# A helical minibinder against a bacterial DUF306 protein

Target, a bacterial DUF306 domain-containing protein: MKKIFWALVISTTVISCATISKIGTKQESVANTKWTLVDNNFSGAKAPTLVIEGKRITGNGGCNNYFSDVVITASTGTFDVGNVGATKMACDNMMTEQSYFSVLEQVNKYVVNEGYLELYKDNLLLLKFKKQ

Starting binder, 70 residues: SEAERKLAEKMRDEFDEFLKGEGFSKKKVKKAKQLFQRLLPSYVKNILRQGEGEEENKQAFFEFVASFFR

Predicted complex (target, then binder):
């Protein structure tokens, strides 16, 4: 019996070097994690923060504390932010903070990437955080 | 990075042209440009990382920002 060495040299499979979008795919759990905004110009005296507590998010928008309900589904990378409520202290960066809240309300997807949390509206990256 | 800065400058100029077509008041144009500037760094970093900076993604970004002022 002759063994045909099918030159499995052709096991050159398919190493795709292409960048693959991770939006809408299974993600790491983010329950009970804390984050600080980076790579955005929302910072006044301090960068906004995000604390994830399962079905709720909280944080500071630069001046005021905020909260919202959230629906997070790791299997689909879903991050549906509800209406953002906040304290109403007057601050120098109030309009910056209101812009952050308005953008946060539009988020519907997340990606965890190398210790960063990326929040999307569909295919648009809106907010990027680093882990605390 | 230099690539991020160059893309950001291009995007700012293009957004200025986009806003002329919206018919916004001077006050709304100012606010739209402010919001655009706040989001732009993360958008630019993402586009350069993905290697896809297509017109559809750019148009969607402009429309997203403008939607807050319509």
């Amino acid at each position: 019996m002759k063994k045909i060495f099918w030159a499995l040299v052709i096991s050159t499979t398919v190493i795709s070097c292409a960048t693959i979008s991770k939006i809408g795919t299974k993600q790491e759990s983010v329950a009970n994690t804390k984050w600080t905004l980076v790579d955005n110009n929302f910072s006044g005296a301090k960068a906004p923060t995000l604390v994830i507590e399962g079905k709720r998010i909280t944080g500071n928008g630069g001046c005021n504390n905020y909260f919202s309900d959230v629906v997070i589904t790791a299997s689909t990378g879903t991050f549906d932010v509800g209406n953002v409520g906040a304290t109403k202290m007057a601050c120098d960066n109030m309009m910056t903070e209101q812009s952050y809240f308005s953008v946060l309300e539009q988020v519907n997807k997340y990606v965890v990437n190398e210790g960063y949390l990326e929040l999307y509206k569909d295919n648009l990256l809106l907010l990027k955080f680093k882990k605390q | 990075s230099e690539a991020e800065r160059k893309l950001a400058e291009k995007m700012r100029d293009e957004f200025d042209e986009f806003l002329k077509g919206e018919g916004f008041s001077k006050k709304k144009v100012k606010k739209a440009k402010q919001l655009f500037q706040r989001l732009l760094p993360s958008y630019v970093k993402n586009i350069l990382r993905q290697g896809e900076g297509e017109e559809e993604n750019k148009q969607a970004f402009f429309e997203f920002v403008a939607s807050f002022f319509r």

The site comprised a polar target loop around D39–N41, a helical face running from M95 to Q106, and strands bearing the hydrophobic stretch L124–L127. The binder met it with helices 2 and 3. Structures and binding changes alike were computed, and none was confirmed by measurement. Each variant was built on and compared with the reference, the leading design at that point. All mutations were in the binder.

## Helices 2 and 3 along the strands

The first variant combined N46K, N57W and A60K. Binder N46 had rested on target L125 and A60 on L124, while N57 grazed N123 and L124. Introduced together, the mutations were a large predicted setback. No reliable bound arrangement emerged. Lysines may have suited the leucine surface poorly, but no mutation could be blamed individually.

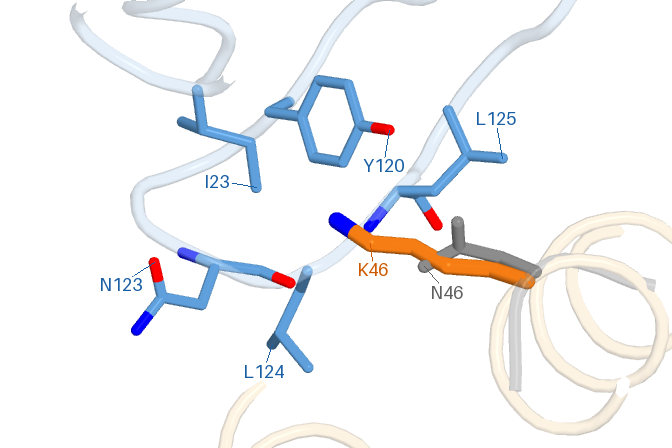
N46K, laid onto the earlier pose near target Y120, L124 and L125, with the old side chain gray, the new one orange and target residues blue. Throughout, dashed lines are the polar contacts of just the one model drawn; only those that persist from model to model count as bonds in the text.

S42R replaced a serine that touched target L125 and hydrogen-bonded to N40 and the backbones of D39 and L126. The computed verdict was greatly reduced binding. The binder could not be placed with confidence, suggesting that arginine was too long for this junction of loop and strand.

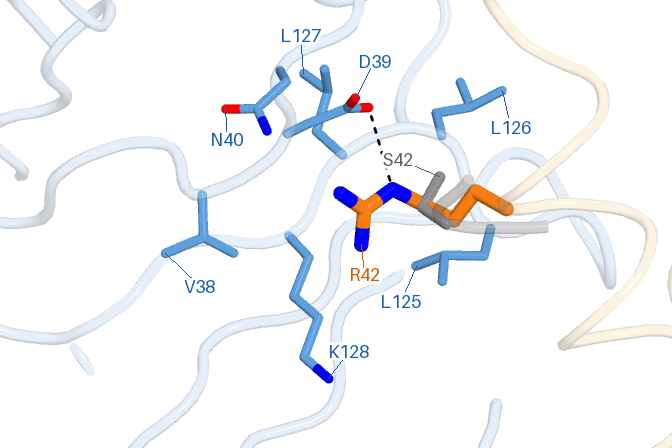
S42R among target D39, N40, L125 and L126.

L39Y, Q50R and F61L came together. Binder L39 had contacted target F42 and V103, Q50 had no steady partner, and F61 brushed L124. The combination seemed to hurt predicted binding badly. With no dependable complex to inspect, the cause remained open.

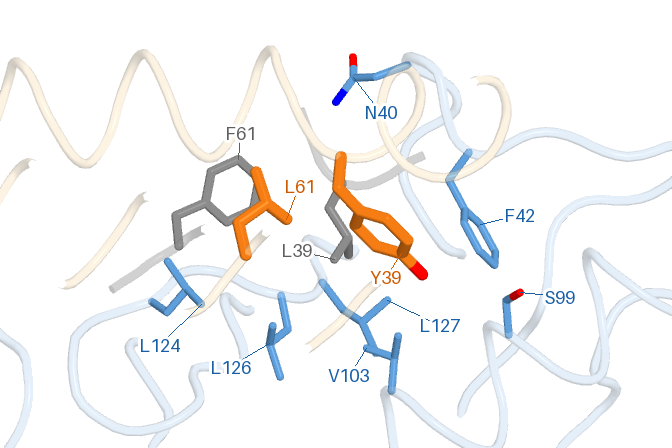
L39Y and F61L near target F42, V103, L124 and L126.

## Helix 2 against the helical face

R38F removed an arginine that lay against target N41, F42 and T96, hydrogen-bonding to T96 and the N41 backbone. In this binder, it was a large predicted improvement and became the reference. The ring nestled among target L37, N40, T96, S99, Y100, V103 and L127, while its backbone bonded to N40 and N41. Nearby, binder L35 gained target S99 and L39 exchanged F42 for L126, though binder Q37 and S42 each lost a hydrogen bond. Filling a largely hydrophobic pocket probably outweighed the lost polar contacts.

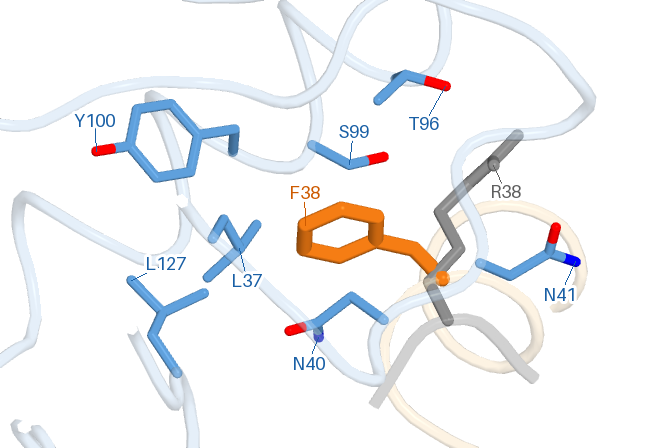
R38F among target L37, N40, T96, Y100 and L127.

Q34W enlarged a residue that touched target M95. The verdict was essentially unchanged predicted binding, and the mutation was not kept. Tryptophan reached target S43 as well as M95, apparently to little benefit.

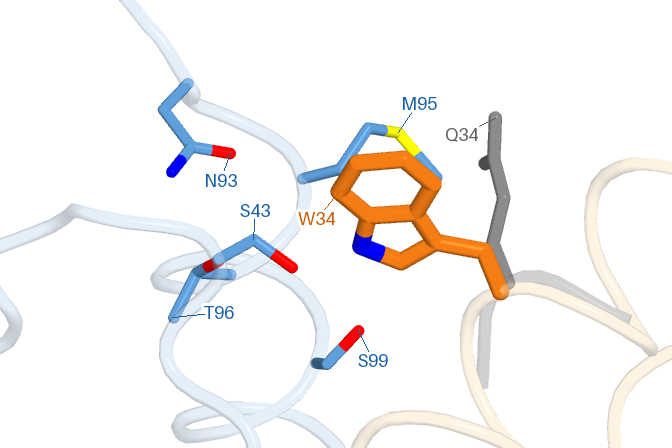
Q34W beside target S43 and M95.

## Helix 3 and the hydrophobic center

A60Y and F64L altered an alanine that skimmed target L124 and a phenylalanine that met Q106, K121, L124 and L126. The pair seemed to hurt modelled binding severely. Binder Y60 contacted target L124 and hydrogen-bonded to D122, while L64 lost Q106. Either the added bulk at 60 or the reduced coverage at 64 could have been responsible.

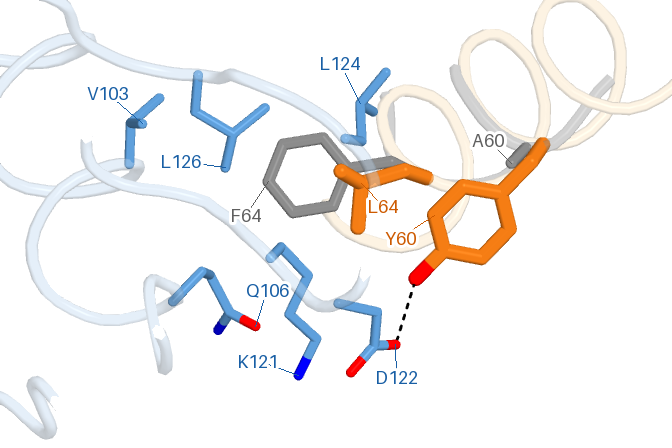
A60Y and F64L near target Q106, K121, D122 and L124.

F68H changed a ring lying against target S102 and Q106. Introduced alone, it was predicted to be neutral and was not retained. Histidine only grazed those partners, and binder F61 lost target L124, which suggested that these contacts contributed little.

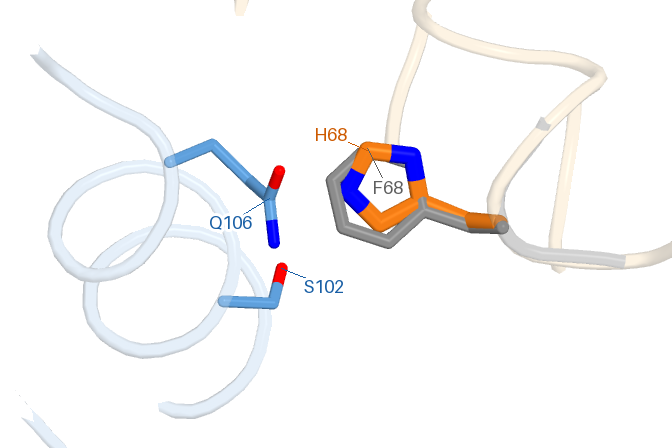
F68H beside target S102 and Q106.

F38Y, L39F and F64L altered the pocket residue, its neighbor on target V103 and L126, and the ring spanning target Q106 and the strands. The computed verdict was sharply reduced binding. No credible binding mode remained. Burying a tyrosine hydroxyl may have been costly, but the accompanying mutations obscured its effect.

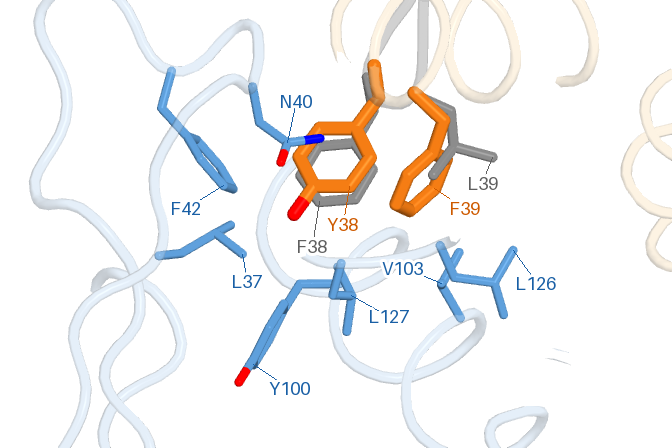
F38Y and L39F among target L37, Y100, V103 and L126.

F64H changed only the ring that contacted target Q106, K121, L124 and L126. It seemed to hurt predicted binding greatly. Histidine kept K121 and L124 but lost Q106 and L126, probably because a small, polar ring matched this leucine-rich patch poorly.

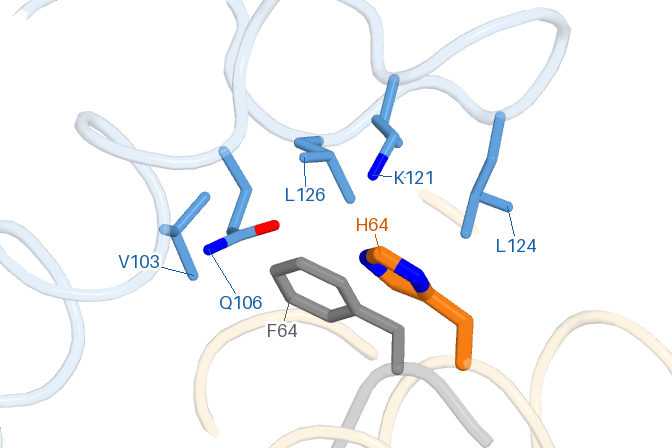
F64H near target Q106, K121, L124 and L126.

## Helix 2 from the loop across the site

S42T was paired with F61L. In the reference, binder S42 touched target D39 and shared a backbone hydrogen bond with it, while F61 lay against L124. Introduced together, the mutations were a predicted improvement, and both were carried forward. Binder T42 hydrogen-bonded to target N40 and contacted L125, while L61 retained L124. Threonine plausibly offered a hydroxyl to the loop and a methyl to the strand, although its contribution was not isolated.

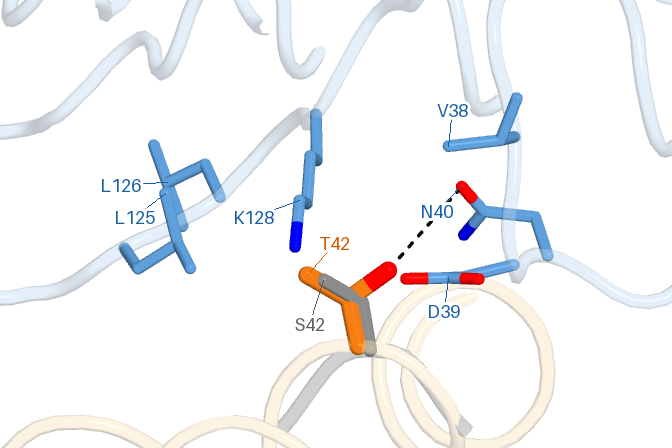
S42T among target D39, N40 and L125.

D13R and Q34F changed a helix 1 residue without a steady target partner and the glutamine on target M95. The verdict was about the same predicted binding, so the reference stood. Binder R13 found no lasting contact, while F34 met target S43, M95 and T96. As with tryptophan, broader contact here brought no evident gain.

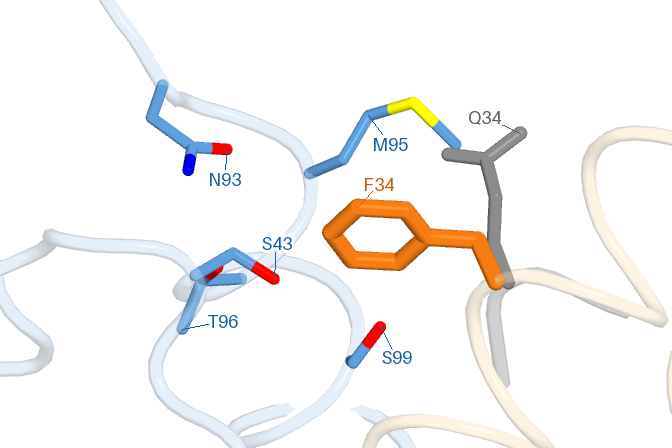
Q34F beside target S43, M95 and T96.

L39F and N57S replaced the leucine on target V103 and L126 and an asparagine that brushed N123 and L124. The pair seemed to hurt computed binding badly. Binder F39 kept the same partners and S57 grazed target L124, but T42 shifted from target N40 and L125 to D39, which binder K45 no longer touched. The larger ring may have displaced helix 2, though an effect of N57S was not excluded.

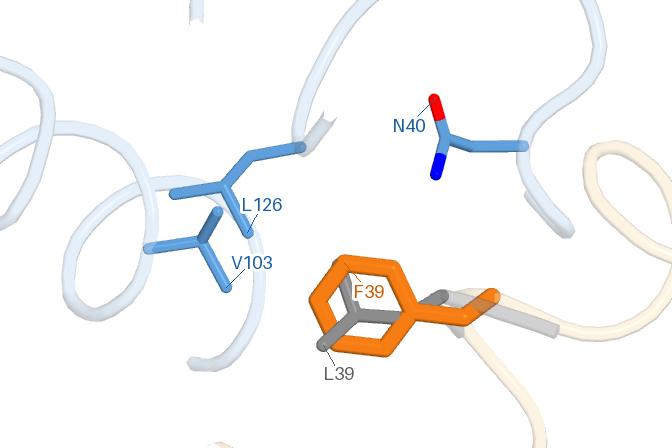
L39F near target N40, V103 and L126.

Q34F, Q37E and Y43V all lay on helix 2. Binder Q34 had contacted target M95, Q37 had no stable partner, and Y43 scarcely reached L124. In this binder, the set was a predicted improvement and became the reference. F34 covered target M95 and T96, E37 brushed N41, and V43 settled against L124. Binder F64 gained target V103, while F38 lost L37. Because Q34F had appeared in a neutral variant, a closer fit by valine was an attractive but unproven explanation.

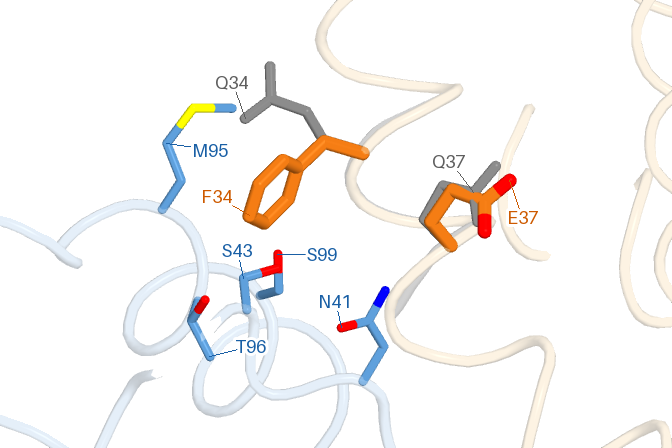
Q34F and Q37E near target N41, M95 and T96.

## The strand surface and the rim

N46Y and F64I replaced the asparagine on target L125 and the ring touching V103, Q106, K121, L124 and L126. The modelled verdict was unchanged binding, and neither was kept. Binder I64 retained only target K121 and L126, whereas Y46 contacted Y120, L124 and L125 and hydrogen-bonded to the N123 backbone. Binder R49 also gained a hydrogen bond to target Y120, and N57 a contact with L124. These gains may have offset losses at 64.

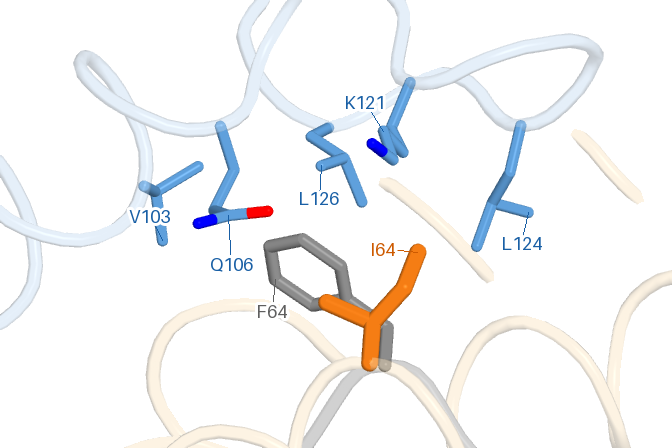
F64I near target V103, Q106, K121 and L126.

P41Q replaced a proline resting on target N41. The change seemed to do nothing for predicted binding and was left behind. Glutamine only brushed target D39, so the proline contact appeared dispensable.

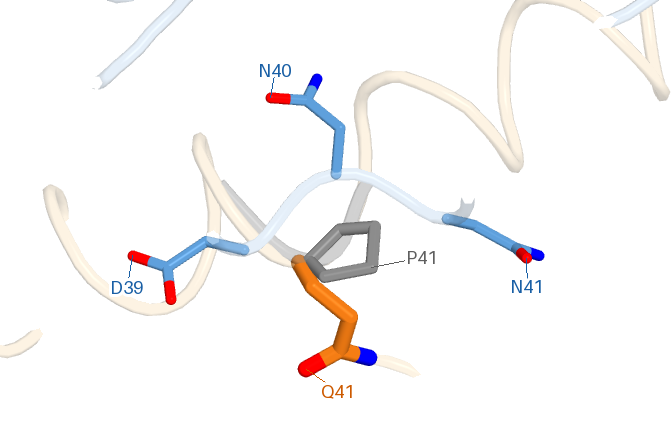
P41Q beside target D39, N40 and N41.

F68P removed the ring on target S102 and Q106. Introduced into the reference, it was neutral for predicted binding and was not adopted. Proline made no persistent target contact. So near the chain's end, its tendency to disrupt helices probably mattered little.

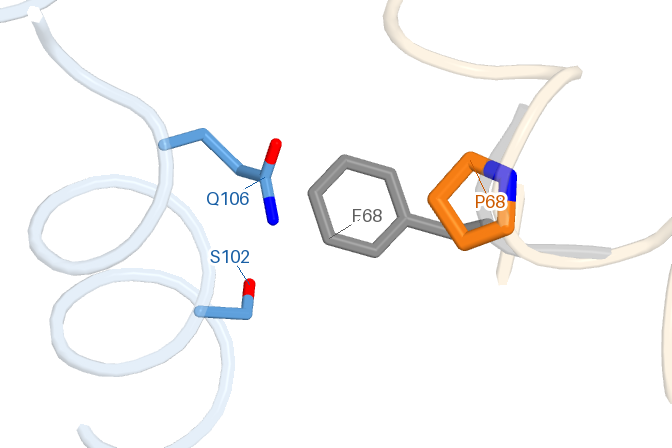
F68P beside target S102 and Q106.

## The interface as a whole

The best design carried Q34F, Q37E, R38F, S42T, Y43V and F61L. It had a confidently modelled interface and was predicted to bind far better than the start.

Final binder: SEAERKLAEKMRDEFDEFLKGEGFSKKKVKKAKFLFEFLLPTVVKNILRQGEGEEENKQALFEFVASFFR

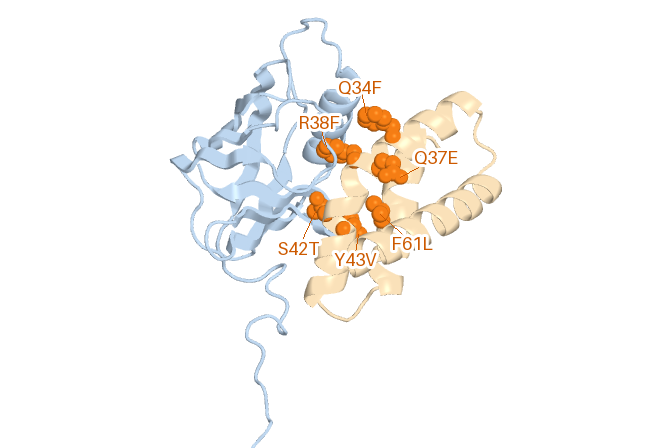
The final complex, with the target pale blue, the binder pale orange and side chains that differ from the start as orange spheres.

The predictions favored a hydrophobic center built on binder positions 38, 39 and 64. Phenylalanine at 38, in the pocket by target Y100, V103 and L127, gave the clearest gain. Leucine was preferred at 39, where every aromatic replacement fared badly, though always alongside other mutations. Position 64 favored phenylalanine over polar histidine; leucine appeared only in poor combinations, while isoleucine was tolerated with Y46.

Around this center, the predictions favored a small hydroxyl-bearing residue at 42 and disfavored arginine there. Aliphatic side chains at 43 and 61, facing target L124, belonged to improved combinations, whereas lysines at 46 and 60 belonged to a poor one. Binder positions 34, 41 and 68 accepted quite different side chains with little change in expected binding.